# A Glycine-Lined Groove Around Tyr15: Case Study of a Designed Minibinder

## The site

Tyr15 is the landmark of this site. It is a large aromatic side chain with a polar hydroxyl, standing on a target helix where most of its neighbors, Gly10, Gly11, Gly14 and Gly18, have no side chain at all. Around this bare strip lie greasy residues (Met1, Met5, Phe6, Leu17, Phe27) and, at one edge, the acidic pair Asp97 and Asp102. The target is a J domain-containing protein from a bacterium of the FCB group; J domains are best known as partners of Hsp70 chaperones.

Target sequence: MGWAMFGPIGGIMGYALGSMANNTQSFHSSRGYSAGVPTQAGDFGAAMLILFGAVMKADNEIKKSELEFVKKFFIQQFNINYAQDRIKLFKEILKQDYPLKDVCLQIKANMDHASRLQMIHVLFCLSQADGHVHRLEVKVINTIANYLGISGADFESIQAMFYKDTTASYKILEITSDATDDKVKRAYRKMATKFHPDKVHHLGEEFQKMAEEKFKSVNDAYQTIKKERNIK

The binder is an 85-residue minibinder whose first two helices and nearby loops cover the site.

Starting design: EPRLSEAQLQASVRLTLQSIRRLAREGKLSPSDERKWLRGFRLLLRAAVRGGQITPAERDRAMRRIERAVRAIFRPVARRARRAA

Predicted structure:
Amino acid sequence: MGWAMFGPIGGIMGYALGSMANNTQSFHSSRGYSAGVPTQAGDFGAAMLILFGAVMKADNEIKKSELEFVKKFFIQQFNINYAQDRIKLFKEILKQDYPLKDVCLQIKANMDHASRLQMIHVLFCLSQADGHVHRLEVKVINTIANYLGISGADFESIQAMFYKDTTASYKILEITSDATDDKVKRAYRKMATKFHPDKVHHLGEEFQKMAEEKFKSVNDAYQTIKKERNIK
Amino acid sequence: EPRLSEAQLQASVRLTLQSIRRLAREGKLSPSDERKWLRGFRLLLRAAVRGGQITPAERDRAMRRIERAVRAIFRPVARRARRAA
Repeated sequence: MGWAMFGPIGGIMGYALGSMANNTQSFHSSRGYSAGVPTQAGDFGAAMLILFGAVMKADNEIKKSELEFVKKFFIQQFNINYAQDRIKLFKEILKQDYPLKDVCLQIKANMDHASRLQMIHVLFCLSQADGHVHRLEVKVINTIANYLGISGADFESIQAMFYKDTTASYKILEITSDATDDKVKRAYRKMATKFHPDKVHHLGEEFQKMAEEKFKSVNDAYQTIKKERNIK
Repeated sequence: EPRLSEAQLQASVRLTLQSIRRLAREGKLSPSDERKWLRGFRLLLRAAVRGGQITPAERDRAMRRIERAVRAIFRPVARRARRAA
């Protein structure tokens, strides 16, 4: 059973389907559309689609670069046919207001913490699609993180991965620059475990690939601090 | 797909209806949204029957309750739209 089929997420997806055509074959029926997509990955895809919409609507203007990001994400995560169908739904979802808190509470109840952390990372990747910092989108991502039960420290760690500032390494590891060398090493092990891509392997290839990028950011932060402190 | 209990089905429908009521209270619904929500519920429940999660009888009972609830939510929405016209 797909947990996203029902509740607020299912309602929003159903509303979008009901707005498009008199009768799509099935929510689950088309080859390439739902065939071969595991239920858990399909539920995740529905959740991400709605979260993408919430972030993109933050400044009341839908950007081409962000729409292209969403298209590419679904093509790489699933396949071209699934992506085409989801983009049609996405355009309908973008036209409506919907209850973001209720959606996020449904996600929190059904997705583990590692997956919800990676959802936040992907939303930052979307927000950076045009190379600019969008303050209203960051506020929406922060609101989503709060509803998902993501700590302020974890939010700031993920956000810091998108800074070009060399001091961001300490924020990524969730420590201060006055931490001892032992504390730096322990923080690295903690964050490497927390952000390990294996925790989200089952949710799809693009999600996994982006989680590998997040993991690399943790490793790079540690290497930067080691070099700065002349450890080893 | 695993079978849904009647309690699980009721809880899912209740949460979705609460969300629609919240949108209505915030003034974020138009009268045309009623048909779109009802069609969406029908599509989802039909998919759940095809997946073996619920029976056709459970679908029909749930859909009747949904139709009553959604129409009640939209009665004030339709009234407000007529006054604004």

In this design, binder Trp37 lies on target Gly11 and Tyr15, Lys36 on Tyr15 and Ser19, and Leu44 on Gly10, Gly14 and Phe27. Binder Asp33 hydrogen-bonds to Tyr15, and binder Arg22 forms a salt bridge with Asp102. At the other end, binder Glu1 reaches Met1 and Thr39.

Every structure and every effect on binding described here comes from a prediction model, not from a laboratory test. Each mutant is compared with the baseline, the best design so far, which at first is the starting design.

## Gly18, Tyr15 and Gly7

The first mutant carries Arg39Tyr, in the middle of binder helix 2. It ranks level with the baseline, which stays unchanged. Arg39 rests on target Gly18; Tyr39 covers Leu17, Gly18 and Ala21. The aromatic ring gains greasy contact but gives up a positive charge, and these may roughly cancel.

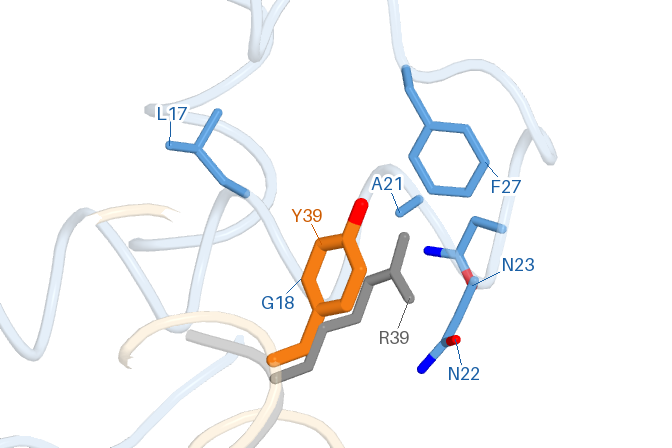
Arg39Tyr beside target Leu17, Gly18, Ala21 and Asn22, with the old side chain in gray, the new one in orange and target residues in blue. Throughout, dashed lines are the polar contacts of just the one model drawn; a bond that most other predictions lack is treated as absent in the text.

The next mutant combines Glu1Asn + Leu15Phe + Lys36Asn, and is predicted to bind far worse; none of the three is kept. In the baseline, the Glu1 side chain bonds to the backbone of Met1 and to Thr39, Leu15 grazes Pro8, and Lys36 lies against Tyr15 and Ser19. The mutant's own placement is too uncertain to read. Asparagine is shorter than lysine and uncharged, so it may cover Tyr15 less well, but the three mutations cannot be separated.

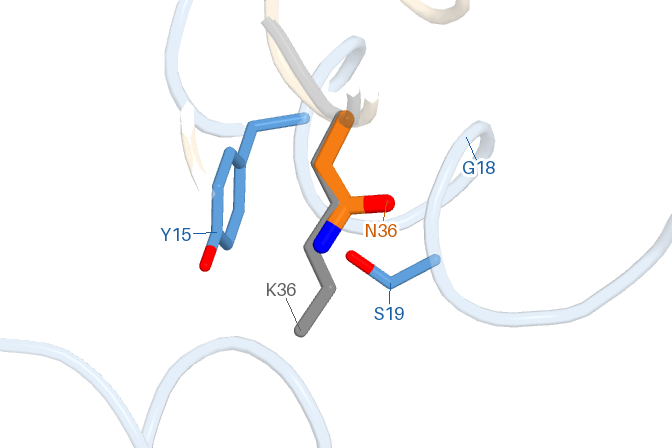
Lys36Asn near target Tyr15, Gly18 and Ser19, with the mutant laid onto the earlier design's pose.

Thr16Asp, in binder helix 1, scores about the same as the baseline, and Thr16 remains. The threonine side chain hydrogen-bonds to the backbone of target Gly7 and also touches that residue. Asp16 keeps the touch but loses the bond. Elsewhere, Glu1 loses its hydrogen bonds to Met1 and Thr39, while Leu43 gains contact with Phe27. Aspartate is close to threonine in size, which may be why the spot tolerates it.

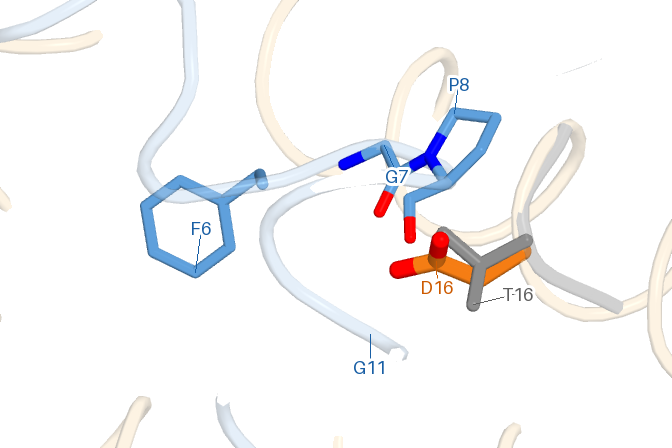
Thr16Asp beside target Phe6, Gly7, Pro8 and Gly11.

## Gly10, Gly14 and Phe27

Thr16Gln + Arg39Gln + Leu44Trp together are predicted to diminish binding, and the baseline stands. Thr16 and Arg39 have the contacts already described; Leu44, on helix 2, fills the space over target Gly10 and Gly14 and meets Phe27. No reliable position is predicted for the replacements. Tryptophan is much bulkier than leucine and may not fit there, though either glutamine could also be at fault.

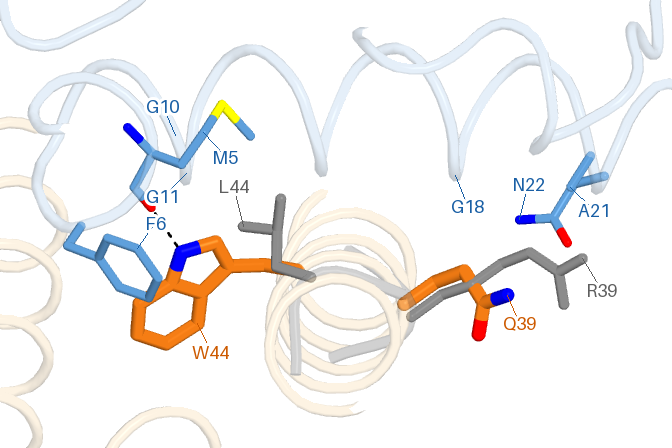
Leu44Trp and Arg39Gln near target Met5, Gly10, Gly11, Gly18 and Asn22.

Leu44Ala, tested alone, also ranks lower than the baseline, so Leu44 stays. Here the loss belongs to one position. Alanine is nonpolar like leucine but much smaller, and probably leaves part of the surface at Gly10, Gly14 and Phe27 uncovered. The mutant's placement is not confident enough to confirm this.

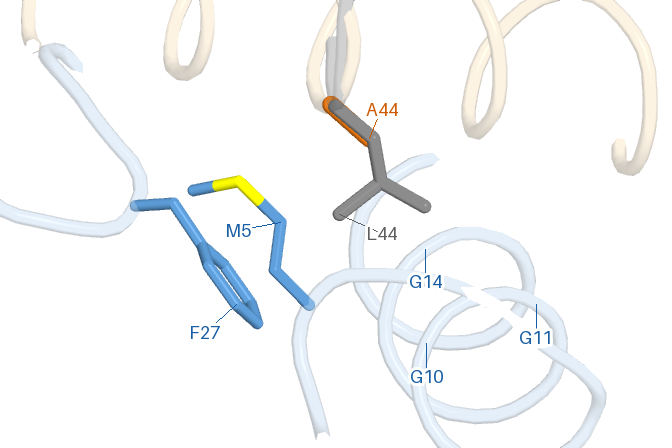
Leu44Ala near target Met5, Gly10, Gly14 and Phe27, with the mutant laid onto the earlier design's pose.

## Pro99, Asp102 and Tyr15

Ser19Val, on binder helix 1, scores below the baseline and is dropped. Ser19 touches target Pro99 and hydrogen-bonds to Asp102. Valine is similar in size but cannot form a hydrogen bond, which is a plausible reason for the drop. Its actual contacts remain unclear.

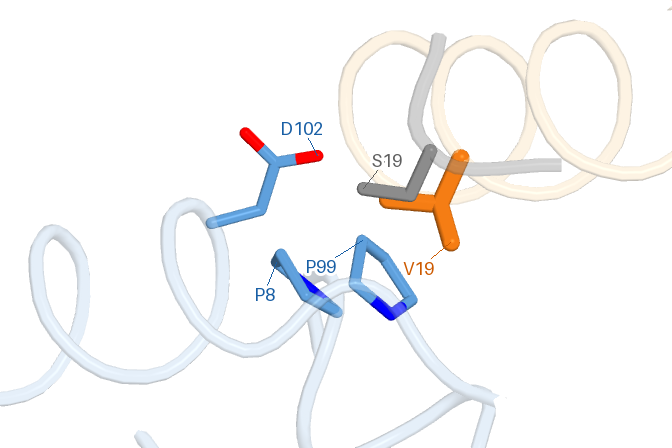
Ser19Val beside target Pro8, Pro99 and Asp102.

With Trp37Met, on helix 2, the mutant is predicted to bind worse, and Trp37 is retained. The tryptophan lies across target Gly11 and Tyr15. Methionine is greasy too, but it has no aromatic ring to set against Tyr15, and that may be what is missed. The model does not settle where Met37 goes.

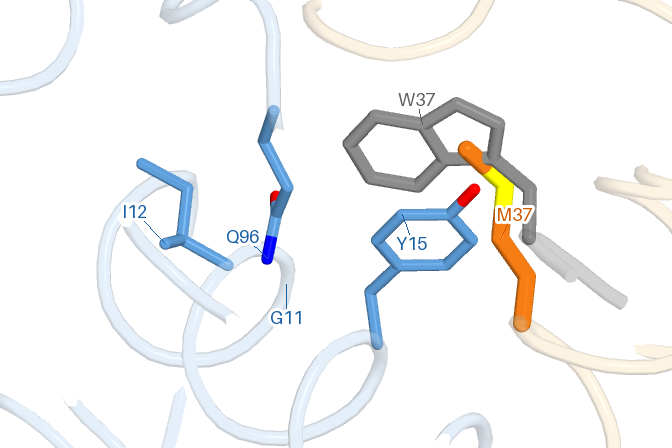
Trp37Met near target Gly11, Ile12, Tyr15 and Gln96.

Lys36Arg ranks far below the baseline, which again carries on unaltered. Lys36 lies on target Tyr15 and Ser19. Arginine keeps the positive charge, so charge alone does not satisfy this position; its larger, flatter end group may fit poorly. With no dependable pose for the mutant, the contacts do not explain the size of the drop.

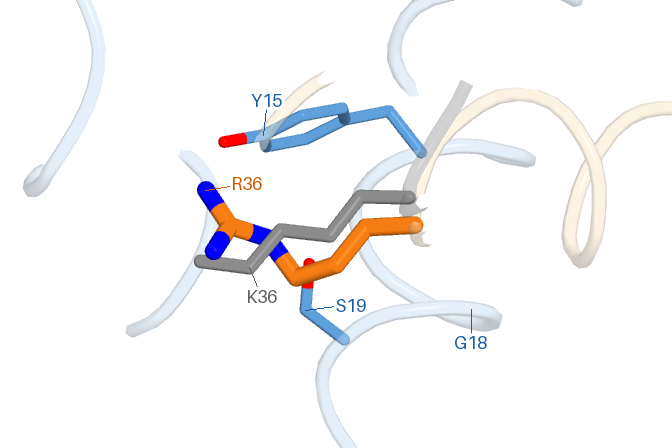
Lys36Arg near target Tyr15, Gly18 and Ser19, with the mutant laid onto the earlier design's pose.

## The Met1 end and Phe6

Glu1Lys + Leu23Glu + Ala47Gln is a mutant that scores below the baseline, and all three mutations are discarded. Glu1 holds target Met1 and Thr39, Leu23 covers Tyr98 and Pro99, and Ala47 makes only passing contact with Met5, Phe27 and His28. Leu23Glu puts a charge where a greasy side chain had been, a likely cost, but the triple change hides each share. The new side chains are not placed reliably.

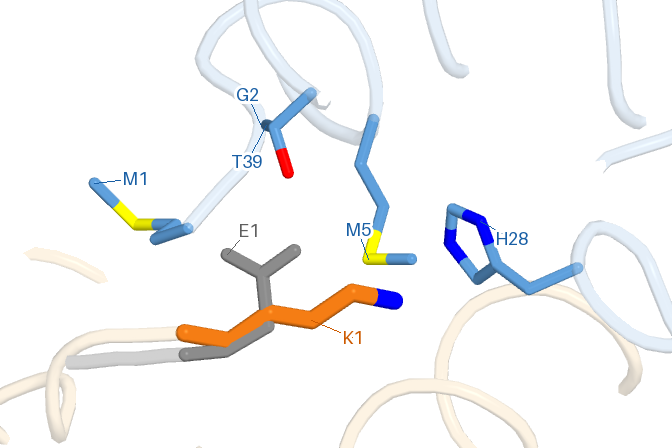
Glu1Lys near target Met1, Gly2, Met5 and Thr39, with the mutant laid onto the earlier design's pose.

Glu1Ser + Ser12Arg + Gln53Arg is predicted to boost binding, and this triple mutant becomes the new baseline. Ser1 only brushes target Met1 and Thr39, so the hydrogen bonds of Glu1 are gone. Arg12, on helix 1, still lies on Phe6, as Ser12 did. Arg53, in a loop, uses its side chain to hydrogen-bond to the backbone of Met1, which Gln53 merely touched. Binder Ala48 also gains contact with Met5. The new bond from Arg53 may offset what Glu1 gave up, but no single mutation can be credited.

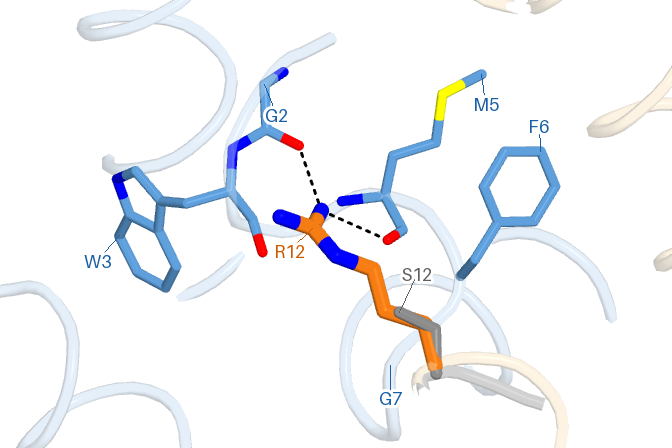
Ser12Arg beside target Gly2, Trp3, Met5, Phe6 and Gly7.

Against that new baseline, Leu44Asp + Leu45Glu + Arg53Leu ranks lower, and the baseline keeps its leucines and Arg53. Leu44 lies on target Gly10 and Gly14, Leu45 on Phe6, and Arg53 bonds to the Met1 backbone. Two acidic side chains in place of two leucines suit a greasy surface badly, which probably contributes. The loss of Arg53 may matter as well, and the mutant's pose is too doubtful to tell them apart.

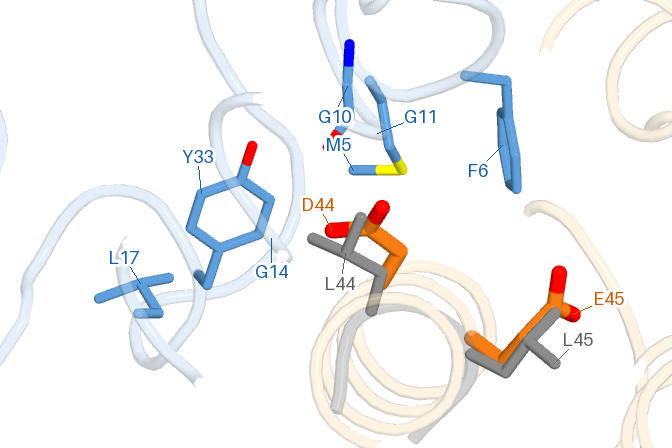
Leu44Asp and Leu45Glu near target Met5, Phe6, Gly10, Gly14 and Leu17.

Arg12Met + Arg22Leu + Leu45Ile is also predicted to bind worse than the baseline, so none is adopted. Arg12 and Leu45 both lie on target Phe6, while Arg22 forms the salt bridge with Asp102. Leucine cannot pair with that acid, so Arg22Leu is a reasonable suspect. It is not an isolated one, and the replacements have no trustworthy placement.

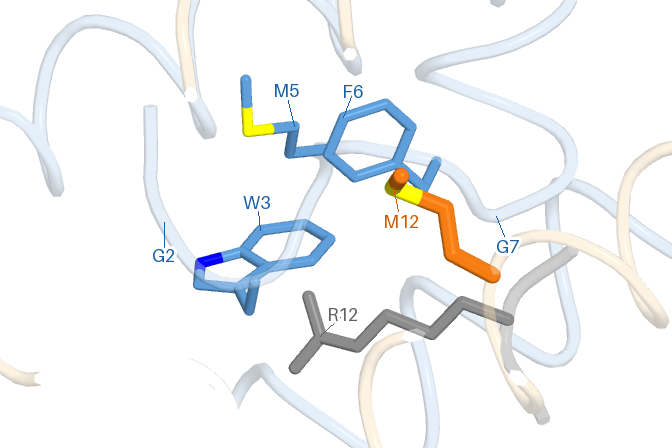
Arg12Met near target Gly2, Trp3, Met5 and Phe6, with the mutant laid onto the earlier design's pose.

## Tyr15 and Phe6

Trp37Tyr ranks higher than the baseline and is carried forward. Tyr37 lies on the same two target residues as Trp37, Gly11 and Tyr15. Around it, Lys36 gains a hydrogen bond to Tyr15, Ser19 moves from Pro99 to Pro8, and Leu44 touches Met5. There are losses too: Ser19 no longer bonds to Asp102, and Ala48 leaves Phe6. Tyrosine keeps an aromatic ring, as methionine does not, in a smaller side chain than tryptophan; that may be the better size here. The result also shows that the Ser19 bond to Asp102 is not essential in the predictions.

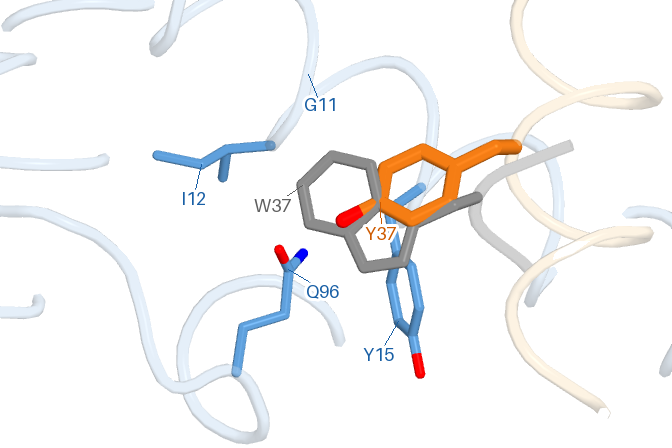
Trp37Tyr beside target Gly11, Ile12, Tyr15 and Gln96.

Arg12Gln makes no clear difference to the ranking, and the baseline keeps Arg12. Both side chains lie on target Phe6, and in the mutant binder Pro2 also gains contact with Met1. Glutamine is long and polar like arginine but uncharged, which suggests that the charge at this position matters little.

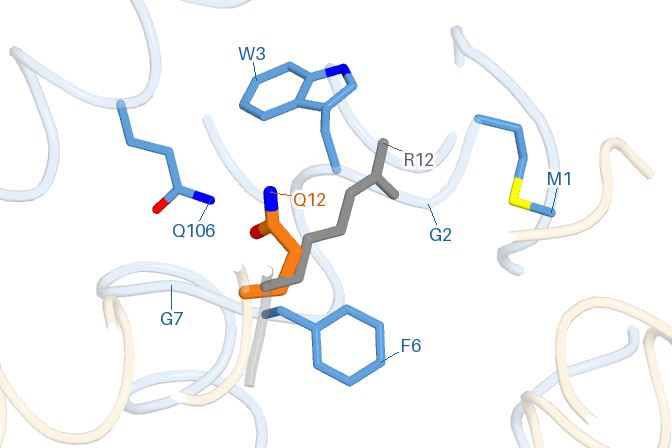
Arg12Gln beside target Met1, Trp3, Phe6 and Gln106.

## Ser34 and the glycine strip

Ala47Asp, on helix 2, is predicted to bind far better, and it joins the baseline. Ala47 had only grazed target Ser30. Asp47 hydrogen-bonds to Ser34, giving a nearly idle position a polar partner, the likeliest source of the gain. The change is not free of cost, since binder Leu23 loses its contact with Pro99.

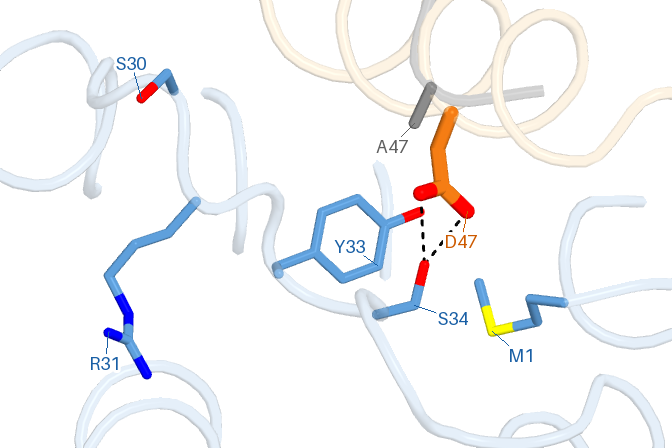
Ala47Asp beside target Ser30, Arg31, Tyr33 and Ser34.

Leu44Ser scores far below this baseline, and Leu44 is kept. By now the leucine lies on target Met5 and Leu17; the serine barely reaches Met5. Contacts from neighboring residues go as well: Lys36 leaves Gly18, and Tyr37 and Phe41 both leave Gly11. Serine is small and polar, a poor substitute for leucine among greasy residues.

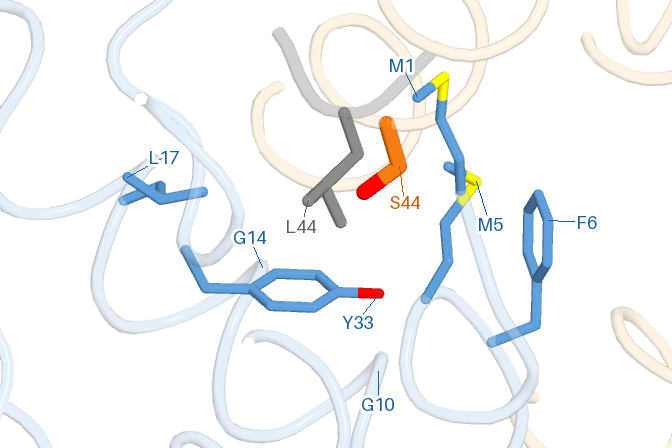
Leu44Ser near target Met5, Phe6, Gly10, Gly14 and Leu17.

Gly40Thr, also on helix 2, is predicted to diminish binding severely, and Gly40 remains. This glycine passes lightly over target Gly14, Leu17 and Gly18. Threonine adds a side chain where the two surfaces run close, so crowding is the probable reason, though the mutant's pose is not resolved well enough to show it.

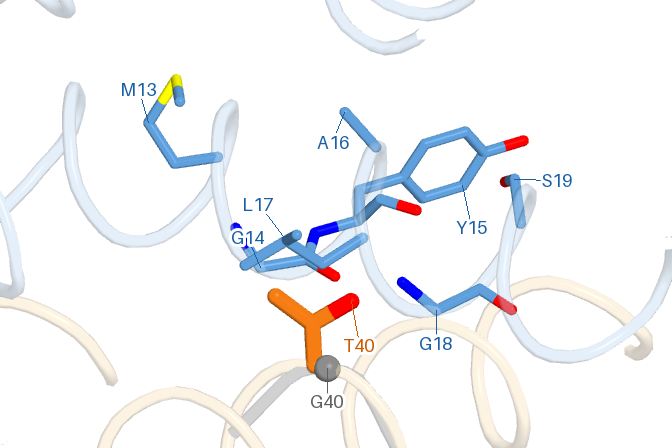
Gly40Thr near target Gly14, Leu17 and Gly18, with the mutant laid onto the earlier design's pose.

The best design overall is therefore the Ala47Asp mutant, which also carries Glu1Ser, Ser12Arg, Gln53Arg and Trp37Tyr. It is predicted to bind far better than the starting design.

Final design: SPRLSEAQLQARVRLTLQSIRRLAREGKLSPSDERKYLRGFRLLLRDAVRGGRITPAERDRAMRRIERAVRAIFRPVARRARRAA

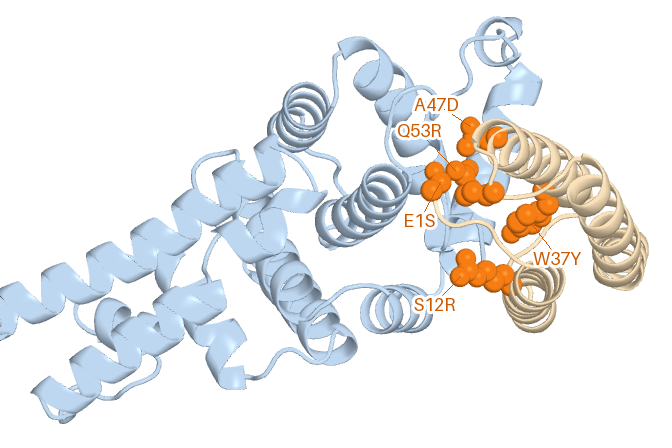
The whole final complex, with the target in pale blue, the binder in pale orange and the side chains that differ from the start as orange spheres.

## What this target wants from a binder

The predictions favor a binder whose second helix lies close along the glycine strip. Its position 40 should stay glycine, since threonine is heavily penalized. Position 44 calls for leucine: alanine and serine each fail alone, and tryptophan and aspartate appear only in mutants that rank lower.

Around target Tyr15, position 37 favors an aromatic side chain, with tyrosine ahead of tryptophan and methionine behind both. Position 36 favors lysine specifically, as even arginine ranks far lower. In the final model, Lys36 and Asp33 both hydrogen-bond to Tyr15.

Polar groups pay where they find a partner. Aspartate at position 47 meets Ser34 and brings a large predicted gain; glutamine there was tried only alongside other mutations, so it remains unjudged. Arg22 pairs with Asp102 and is best kept, though its loss was never tested alone. Arg53 holds Met1 and Thr39 in the final model, but its benefit arrived together with two other mutations.

Some positions are forgiving. Arginine and glutamine are equivalent at position 12 over Phe6, threonine and aspartate at 16, and arginine and tyrosine at 39, at least in the baselines where they were compared. Position 19 prefers serine to valine, for reasons the contacts leave open. Above all, the predictions advise against shrinking or polarizing Leu44, adding bulk at Gly40, and replacing Lys36.